Our target is the actinorhodin polyketide synthase of actinomycetes, or a domain of it: MSEQQFTRSDLTRILLEGAGAEEGVDLNGDILDADFEELGYESLALLETGGRIEREYGISLDDTALTDVHTPRQLIELVNGQLLAAA

We start from this nanobody, numbered sequentially along its chain: DVQLVESGGGLVQAGGSLRVSCAASGRTTDTSIMGWFRQAPGKEREFVAAIGYFTGGTYYADSVKGRFTISRDSAKNTVYLQMNSLKPEDTAVYYCAAGGIDSTGYNGLSDNADYWGQGTQVTVSS

In silico complex, binder last:
């Protein structure tokens, strides 16, 4: 029985594969509680990131839930909650 | 450190309702997600429900969807599981668990969660 987890490293990889990183932003730094907009990610980029996560992990993320997410910590929590429910 | 104490277990007839509680103390603001697992005799421990600290999102195993409701009282650092329409198959020891997100990754809720309660017995008679 394999339990998938969604980590900060997974999020960083997916952000780079999709929208990339803004100049001067270190996604491996202290970003967990920073607002995505401050990190250079607007709403459309977050929806795209959500879609990548859905496809890679085989889960469903509600667009309303994604729009309520403001920080990496919140997104990581949301994804892992859905993984728990899908297991 | 976070300490978890369950309460509210007991004996109830099938079709009945029961509410179990998990009081958390210590550094509860470091936890991302709290929830419930259960283990019946001779079975593996299984996920029941969880609630996220940062988002307030709720998550349920398919076997309890529509019958169980998880909630949180932030002022008391307490998570509740309201169990309705109980079946004999719900008989188990119910464990509270908590996990969090640290700077290196997800410290999530699973069979290997960082913090566990002692468990509370729920018995559903036919």
């Amino acid at each position: 029985m394999s339990e998938q987890q969604f980590t900060r490293s997974d999020l960083t990889r997916i952000l780079l594969e999709g929208a990339g990183a803004e100049e001067g932003v270190d996604l491996n730094g202290d970003i967990l509680d920073a607002d995505f907009e401050e990190l250079g990610y607007e709403s459309l980029a977050l929806l795209e990131t959500g879609g990548r996560i859905e496809r890679e992990y085989g889960i469903s993320l509600d667009d309303t839930a994604l729009t309520d997410v403001h920080t990496p910590r919140q997104l990581i929590e949301l994804v892992n909650g859905q993984l728990l429910a899908a297991a | 450190d976070v300490q978890l104490v369950e309460s509210g277990g007991g004996l109830v007839q099938a079709g009945g309702s029961l509410r179990v509680s998990c009081a958390a103390s210590g550094r509860t603001t470091d936890t991302s997600i709290m929830g419930w697992f259960r283990q019946a005799p001779g079975k593996e421990r299984e996920f029941v429900a969880a609630i996220g600290y940062f988002t307030g999102g709720t998550y349920y195993a398919d076997s309890v969807k529509g019958r169980f409701t998880i909630s949180r009282d932030s002022a008391k650092n307490t998570v509740y599981l309201q169990m309705n329409s109980l079946k004999p198959e719900d008989t188990a020891v119910y464990y509270c668990a908590a996990g969090g997100i640290d700077s290196t990754g997800y410290n999530g809720l699973s069979d290997n969660a960082d913090y566990w309660g002692q468990g509370t017995q729920v018995t559903v008679s036919s």

Every structure here is computed, and every change in binding is a model's prediction rather than a measurement.

The first mutant changes the nanobody's serine 32 to tyrosine and alanine 50 to isoleucine. Ser32, in CDR1, hydrogen bonds to the target's Glu77, while Ala50, in CDR2, grazes its Leu84. The pair is predicted to diminish binding sharply. The model finds no convincing placement for the nanobody, perhaps because one or both larger side chains lack room, and we keep the starting design.

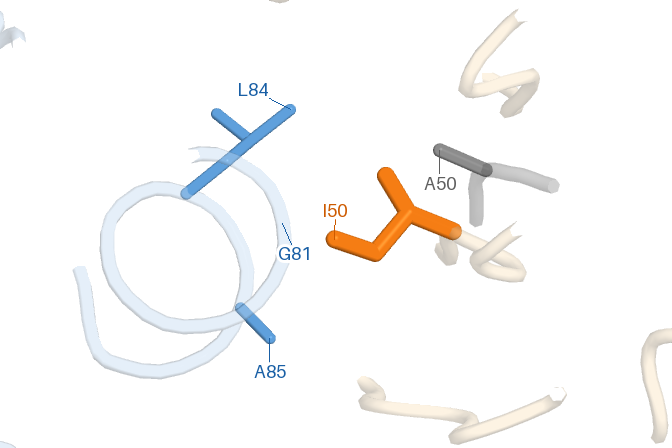
Alanine 50 to isoleucine near the target's Gly81, Leu84 and Ala85, with the old side chain gray, the new one orange and target residues blue. These views use one predicted model apiece and draw its polar contacts as dashes; the text goes by what most predictions agree on, which may be fewer bonds.

Next we change serine 32 to threonine and tyrosine 59 to valine. Ser32 has its bond to Glu77, and Tyr59, in CDR2, lies against the target's Gly81 and Gln82. Predicted binding falls steeply, with no reliable complex to inspect. A short, branched valine may be unable to cover the helix as a flat ring does, though the threonine could also be responsible.

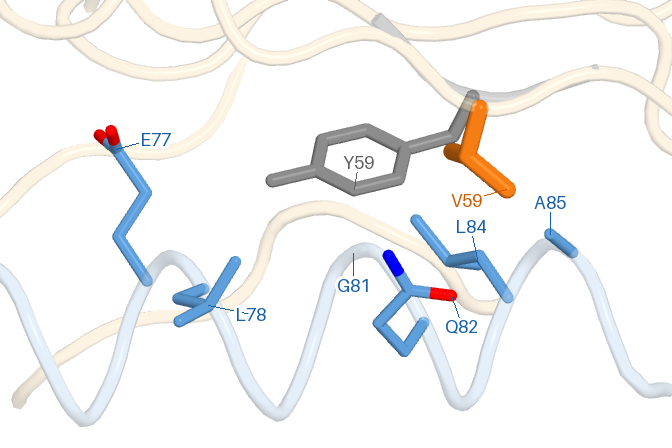
Tyrosine 59 to valine, overlaid on the earlier pose, near the target's Gly81 and Gln82.

Now take isoleucine 33 to leucine, tyrosine 53 to tryptophan and serine 110 to glycine. Ile33 only skims the target's Glu77, Gly81 and Leu84, Tyr53 bonds to Glu77 through its backbone, and Ser110 brushes the target's Glu3 and Gln5. This mutant is predicted to boost binding, and becomes the best design so far. Leu33 settles against the target's Glu77, Asn80 and Gly81, Trp53 keeps the backbone bond, and Gly110 just reaches Glu3. The nanobody's Tyr106 trades the target's Ile76 for Thr7. Leucine, which branches farther from the backbone, may fit this helix better, but we cannot separate the three mutations.

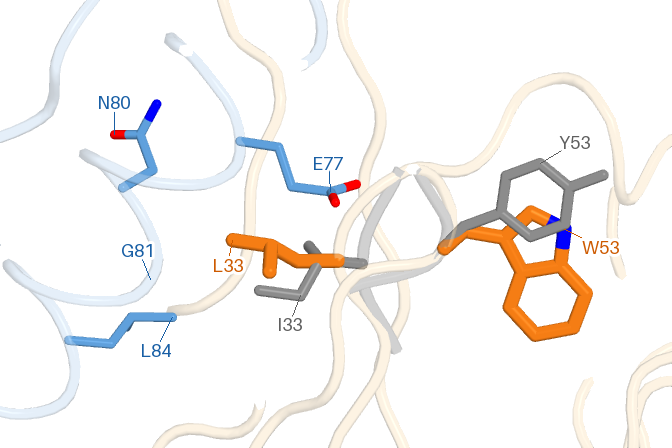
Isoleucine 33 to leucine and tyrosine 53 to tryptophan, with the target's Glu77, Asn80, Gly81 and Leu84.

On that design, we change serine 32 to arginine and glycine 52 to asparagine. Both sit by the target's Glu77, the serine bonded to it and the glycine in faint contact. The prediction is greatly diminished binding, without a credible docking. An arginine near a glutamate looks attractive, but there may be no space for it, or for a side chain at 52.

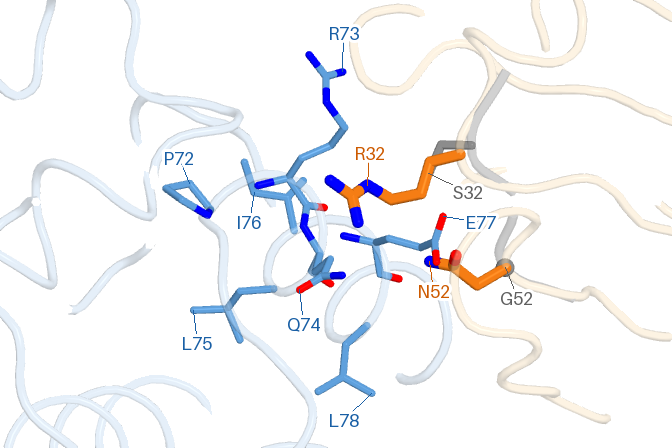
Serine 32 to arginine and glycine 52 to asparagine, overlaid on the earlier pose, beside the target's helix around Glu77.

What about alanine 50 to glycine with aspartate 111 to serine? Ala50 grazes the target's Leu84, and Asp111, in CDR3, rests on the target's Met1 and bonds to its backbone. Predicted binding is essentially unchanged, so neither mutation is kept. Gly50 has no lasting contact, while Ser111 makes a backbone hydrogen bond to the target's Glu3. One hold on the end of the chain may simply replace another.

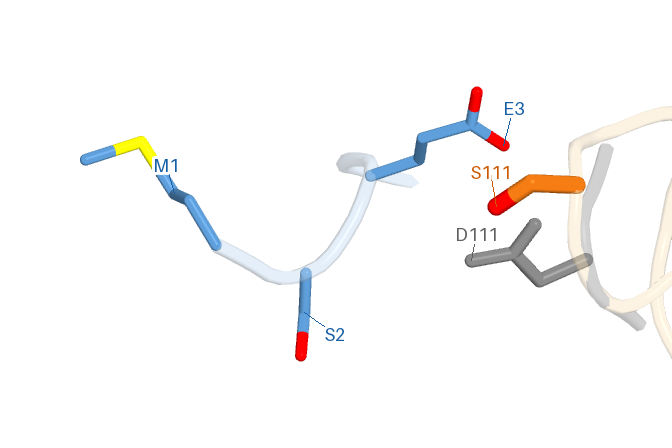
Aspartate 111 to serine, with the target's Met1, Ser2 and Glu3.

The next mutant combines tyrosine 59 to asparagine, tyrosine 106 to asparagine and asparagine 112 to leucine. On the target, Tyr59 covers Leu78, Gly81 and Gln82, Tyr106 meets Gln5, Thr7 and Asn80, and Asn112 brushes Gln5. The combination is predicted to diminish binding. Asn59 bonds to the backbone of Gly81 and touches Ala85, and Leu112 leans on Gln5. But Asn106 hardly reaches the target, and the nanobody's Ile101 loses a backbone bond to the target's Arg73. The new contacts probably do not repay the loss of two broad rings.

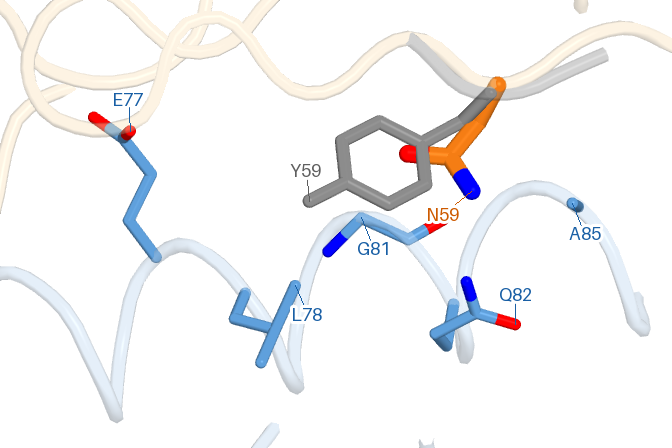
Tyrosine 59 to asparagine, with the target's Leu78, Gly81, Gln82 and Ala85.

Now we change threonine 29 to serine and leucine 109 to methionine. Thr29 has no regular partner, and Leu109 sits against the target's Leu84. The model predicts a boost in binding, and we carry both forward. Ser29 stays out of contact, and Met109 still meets Leu84. Elsewhere in CDR3, Gly105 gains a backbone-to-backbone bond with the target's Arg8, Tyr106 bonds to Gln5 while leaving Thr7 and Asn80, and Ile101 loses its bond to Arg73. The loop may settle more favorably, but these exchanges do not clearly explain the gain.

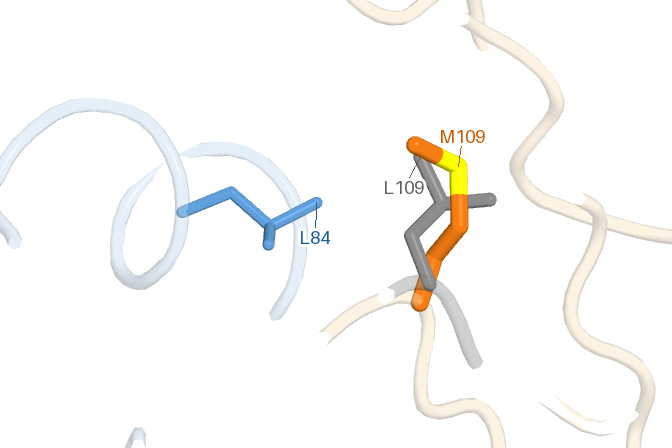
Leucine 109 to methionine, beside the target's Leu84.

Consider phenylalanine 54 to serine with tyrosine 106 to arginine. Phe54 lies against the target's Arg73 and Glu77, bonding to the latter through its backbone, and Tyr106 touches and bonds to Gln5. Binding is predicted to stay about level, and the best design so far stands. Ser54 keeps the backbone bond, while Arg106 finds no stable partner. Tyr59 gains contact with the target's Leu78, Ile101 leaves Arg73, and Gly105 lets go of Arg8. Neither ring seems essential here, although opposing effects could cancel.

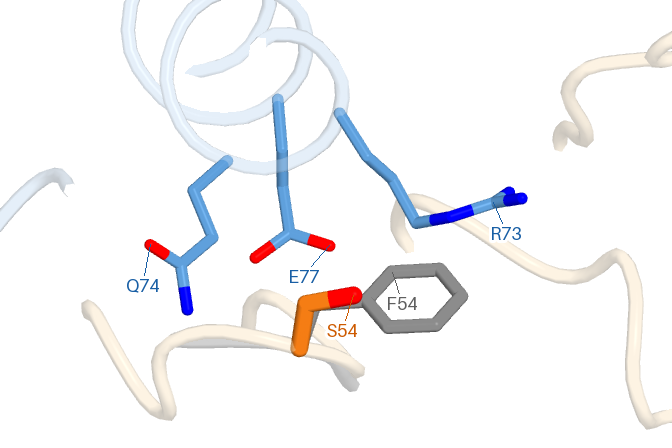
Phenylalanine 54 to serine, with the target's Arg73, Gln74 and Glu77.

Then come glycine 52 to asparagine and isoleucine 101 to valine. Gly52 is just within reach of the target's Glu77, and Ile101 nestles against its Leu32 and Arg73. This pair is predicted to diminish binding severely, leaving no trustworthy pose. Asn52 has now appeared in two such mutants, which suggests crowding beside Glu77, though the shorter valine may also cost hydrophobic contact.

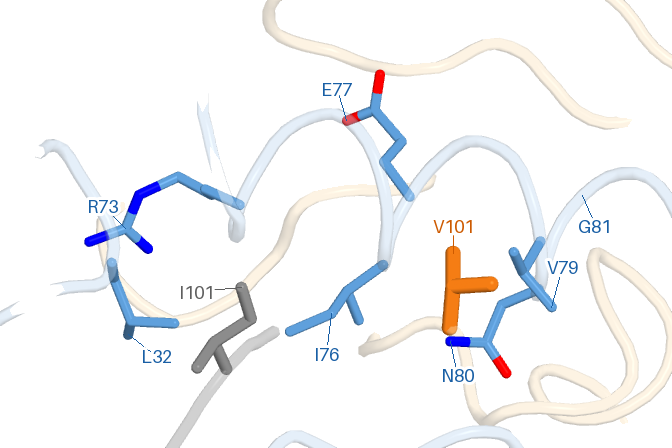
Isoleucine 101 to valine, overlaid on the earlier pose, near the target's Leu32, Arg73 and Ile76.

We try phenylalanine 54 to serine again, this time with glycine 99 to methionine. Phe54 contacts the target's Arg73 and Glu77, while Gly99, in CDR3, has no consistent contact. Together they are predicted to boost binding, giving a new best design so far. Ser54 retains the backbone bond, and Met99 reaches the target's Met1, Gln5 and Asn80. The nanobody shifts: its framework Phe37 meets Met1, and its Asn112 bonds to Gln5 and the backbone of Phe6. It gives up the Ser32 bond to Glu77, the Gly105 bond to Arg8 and the Ile101 contact with Arg73. The long, flexible methionine plausibly fills a gap between the target's N-terminus and its helix, though it is never tested alone.

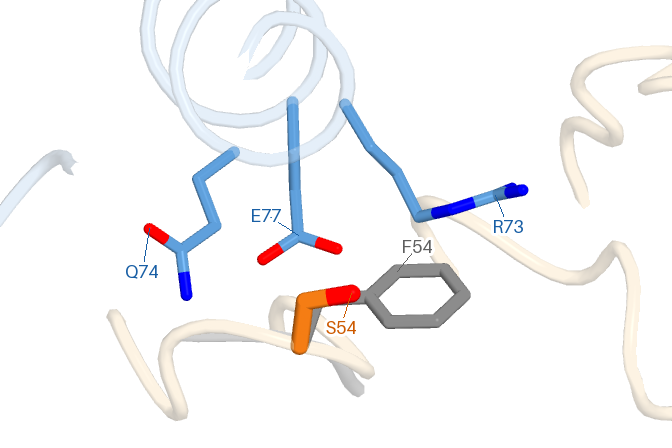
Phenylalanine 54 to serine, shown against the target's Arg73, Gln74 and Glu77.

From there, we change isoleucine 101 to methionine and asparagine 112 to threonine. Ile101 touches the target's Leu32 and Ile76, and Asn112 bonds to Gln5 and Phe6 while resting on Thr7. A large drop in binding is predicted. Met101 keeps its neighbors and adds Arg73, but Thr112 only grazes the target's Gln4. The pose moves, Met99 picks up Leu84, and the nanobody's Phe37, Met99 and Asp114 all release Met1. Threonine probably cannot reproduce the bonds of the asparagine's amide, loosening the hold on the N-terminus.

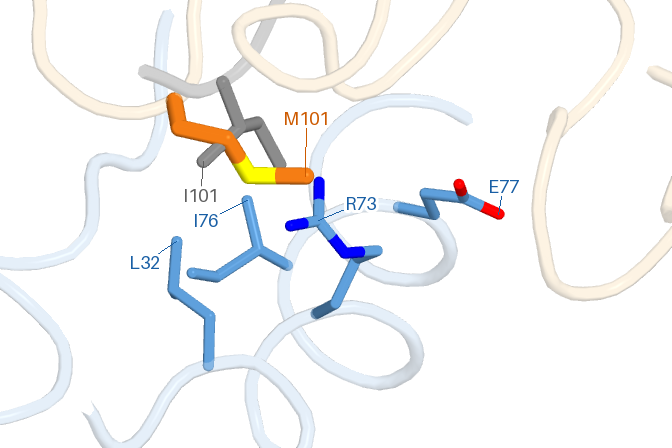
Isoleucine 101 to methionine, with the target's Leu32, Arg73 and Ile76.

Another mutant joins serine 32 to asparagine, leucine 33 to glycine and asparagine 112 to threonine. Ser32 now only brushes the target's Glu77, Leu33 lies on Glu77, Asn80 and Gly81, and Asn112 holds Gln5, Phe6 and Thr7. These are predicted to diminish binding greatly. In a shifted pose, Asn32 meets the target's Arg73, and Ser54 and Tyr106 gain contacts along the helix. However, Gly33 and Thr112 lose touch with the target, and Phe37 and Met99 leave its N-terminus. Two anchors have probably been weakened at once.

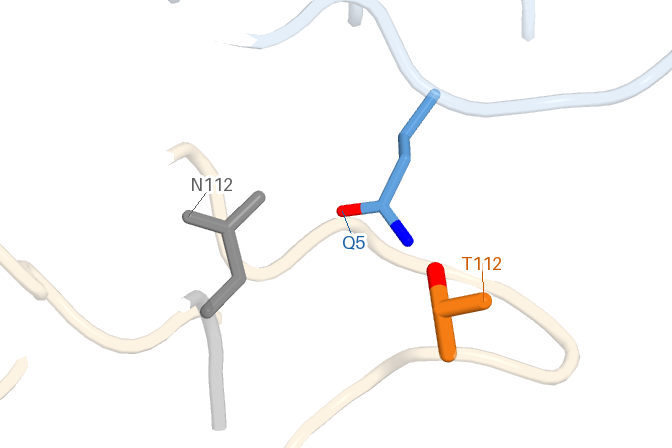
Asparagine 112 to threonine near the target's Gln5, with the earlier nanobody overlaid on the new pose.

Next are leucine 33 to asparagine and tyrosine 59 to leucine. These residues flank the target's Gly81, with Leu33 also on Glu77 and Asn80, and Tyr59 on Gln82. Predicted binding drops heavily, and the model cannot settle on a complex. Glycine leaves a flat patch on a helix, which a polar asparagine or a ringless leucine may cover poorly.

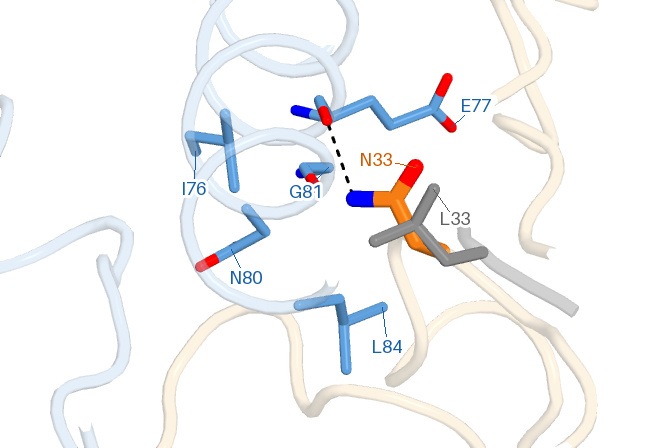
Leucine 33 to asparagine, with the target's Glu77, Asn80 and Gly81.

We also pair leucine 33 to alanine with tyrosine 106 to leucine. Leu33 has the same helix contacts, while Tyr106 by now has no persistent partner. The result is a large predicted loss of binding, with no dependable pose. Suspicion falls on the alanine, which is probably too short to fill the space, although Leu106 might alter the loop.

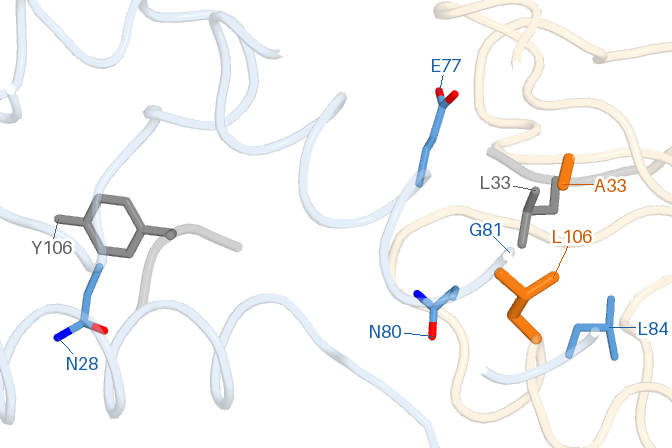
Leucine 33 to alanine and tyrosine 106 to leucine, with the target's Asn28, Glu77, Asn80 and Gly81.

Now try leucine 33 to threonine and glycine 52 to lysine. Leu33 sits on the target's helix, and Gly52 skims its Glu77. This mutant is predicted to diminish binding drastically, and its placement is unresolved. Threonine offers less hydrophobic surface than leucine, and lysine, despite a charge that complements Glu77, may crowd the site as asparagine seemed to.

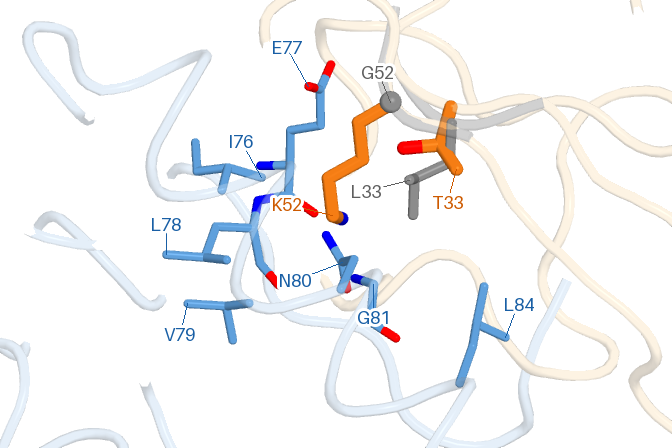
Leucine 33 to threonine and glycine 52 to lysine, overlaid on the earlier pose, near the target's Glu77, Asn80 and Gly81.

Suppose we change serine 32 to glycine and glycine 56 to isoleucine. Each touches the target's Glu77 only lightly. The model expects binding to be much diminished. Gly32 still grazes Glu77, and Ile56 makes no lasting contact. The nanobody moves, bringing Met109 onto the target's Leu84, while Met99 leaves Met1 and Gln5 and Asn112 loses its bond to Gln5. The small local changes explain little, so the mutations may act through the shape of the loops.

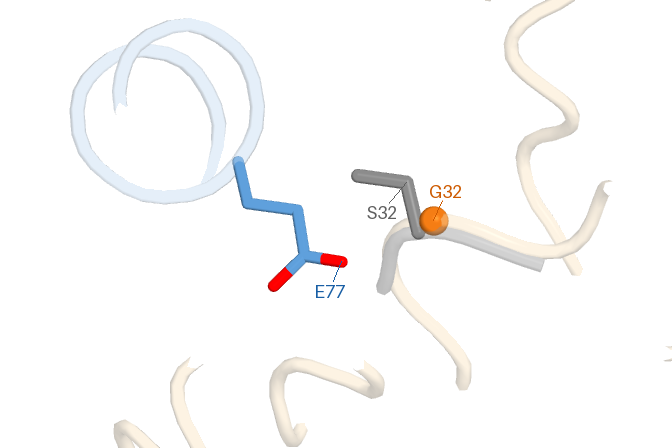
Serine 32 to glycine, beside the target's Glu77.

Here we change tyrosine 59 to phenylalanine and glycine 108 to phenylalanine. Tyr59 rests on the target's Gly81 and Gln82, and Gly108 brushes its Asn28. Binding is predicted to diminish. Phe59 keeps the tyrosine's contacts and adds Leu78, and Phe108 finds Leu84. Yet the pose shifts, and Phe37 and Met99 lose the target's N-terminus. The new hydrophobic contacts may come at the price of more useful ones.

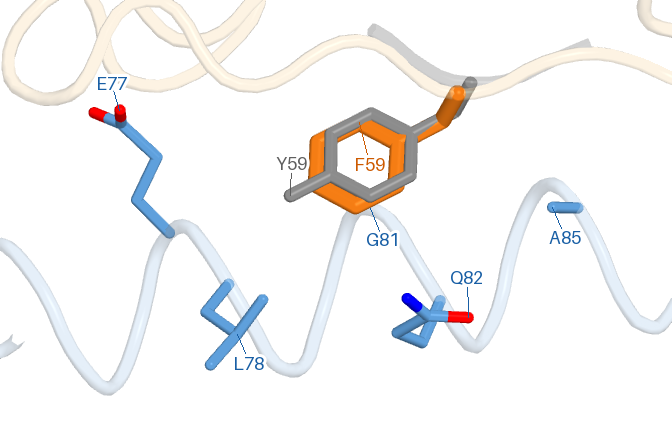
Tyrosine 59 to phenylalanine, with the target's Leu78, Gly81 and Gln82.

The next mutant takes leucine 33 to isoleucine, methionine 99 to isoleucine and glycine 100 to aspartate. Leu33 covers the target's Glu77, Asn80 and Gly81, Met99 spans Met1, Gln5 and Asn80, and Gly100 has no regular contact. The three are predicted to diminish binding. Ile33 loses Gly81, Ile99 only skims the target, and Asp100 finds no partner. In the altered pose, CDR3 gains contacts, including a salt bridge from Asp102 to the target's Arg8, but Phe37 leaves Met1 and Asn112 loses its bonds. Branching next to the backbone probably denies both isoleucines the reach they need.

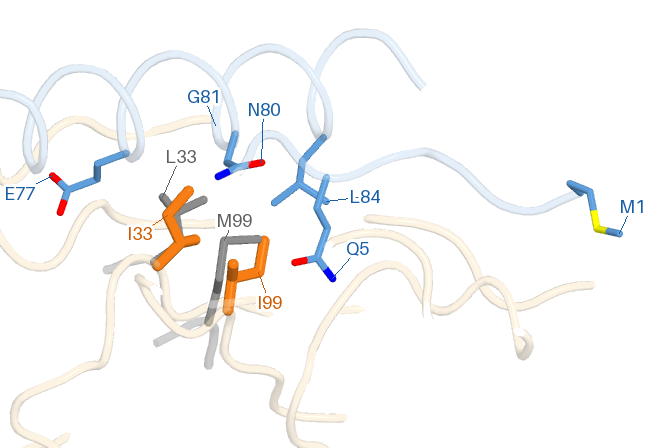
Leucine 33 to isoleucine and methionine 99 to isoleucine, with the target's Met1, Gln5, Glu77, Asn80 and Gly81.

Now consider tyrosine 59 to lysine, isoleucine 101 to tryptophan and glycine 110 to glutamine. On the target, Tyr59 touches Gly81 and Gln82, Ile101 touches Leu32 and Ile76, and Gly110 grazes Thr7 and Arg8. The prediction is sharply diminished binding, with no believable complex. Losing the ring at 59 or adding bulk at 101 or 110 could each be the cause.

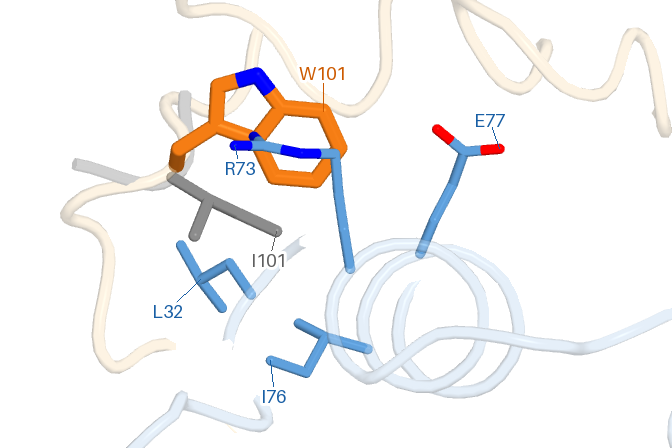
Isoleucine 101 to tryptophan, overlaid on the earlier pose, near the target's Leu32, Arg73 and Ile76.

The best design overall is therefore the one that introduced Met99. It carries Ser29, Leu33, Trp53, Ser54, Met99, Met109 and Gly110, has a confidently modelled interface, and is predicted to bind far better than the start.

Here is its sequence: DVQLVESGGGLVQAGGSLRVSCAASGRTSDTSLMGWFRQAPGKEREFVAAIGWSTGGTYYADSVKGRFTISRDSAKNTVYLQMNSLKPEDTAVYYCAAMGIDSTGYNGMGDNADYWGQGTQVTVSS

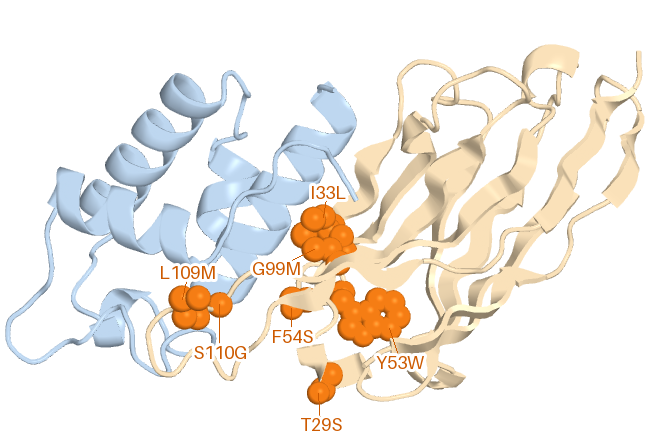
The final complex, with the target pale blue, the nanobody pale orange and the side chains that differ from the start as orange spheres.

So what does this target want? Bearing in mind that these mutations always came in groups, the predictions favor a binder that holds both the helix around Glu77 and the N-terminus. On the helix, the backbone of nanobody residues 53 to 55 and the hydroxyl of Thr55 bond to Glu77, with no apparent need for a ring at 54. The favored side chains are leucine at 33 and tyrosine at 59 around the target's Gly81, isoleucine at 101 against its Leu32 and Ile76, and the framework Phe47 over its Leu84 and Ala85.

At the N-terminus, the predictions favor a long, unbranched methionine at 99, an asparagine at 112 to bond with Gln5 and Phe6, and Asp114 to bond with Met1 and Gln5. The nanobody's Phe37, Ala97 and Trp116 also gather around the target's Met1.

The predictions argue against replacing the small Ser32 and Gly52, even with charges that complement Glu77, and against short or polar residues at 33, losing the ring at 59, or threonine at 112. They also disfavor gaining contacts elsewhere at the cost of the hold on the target's Met1 and Gln5.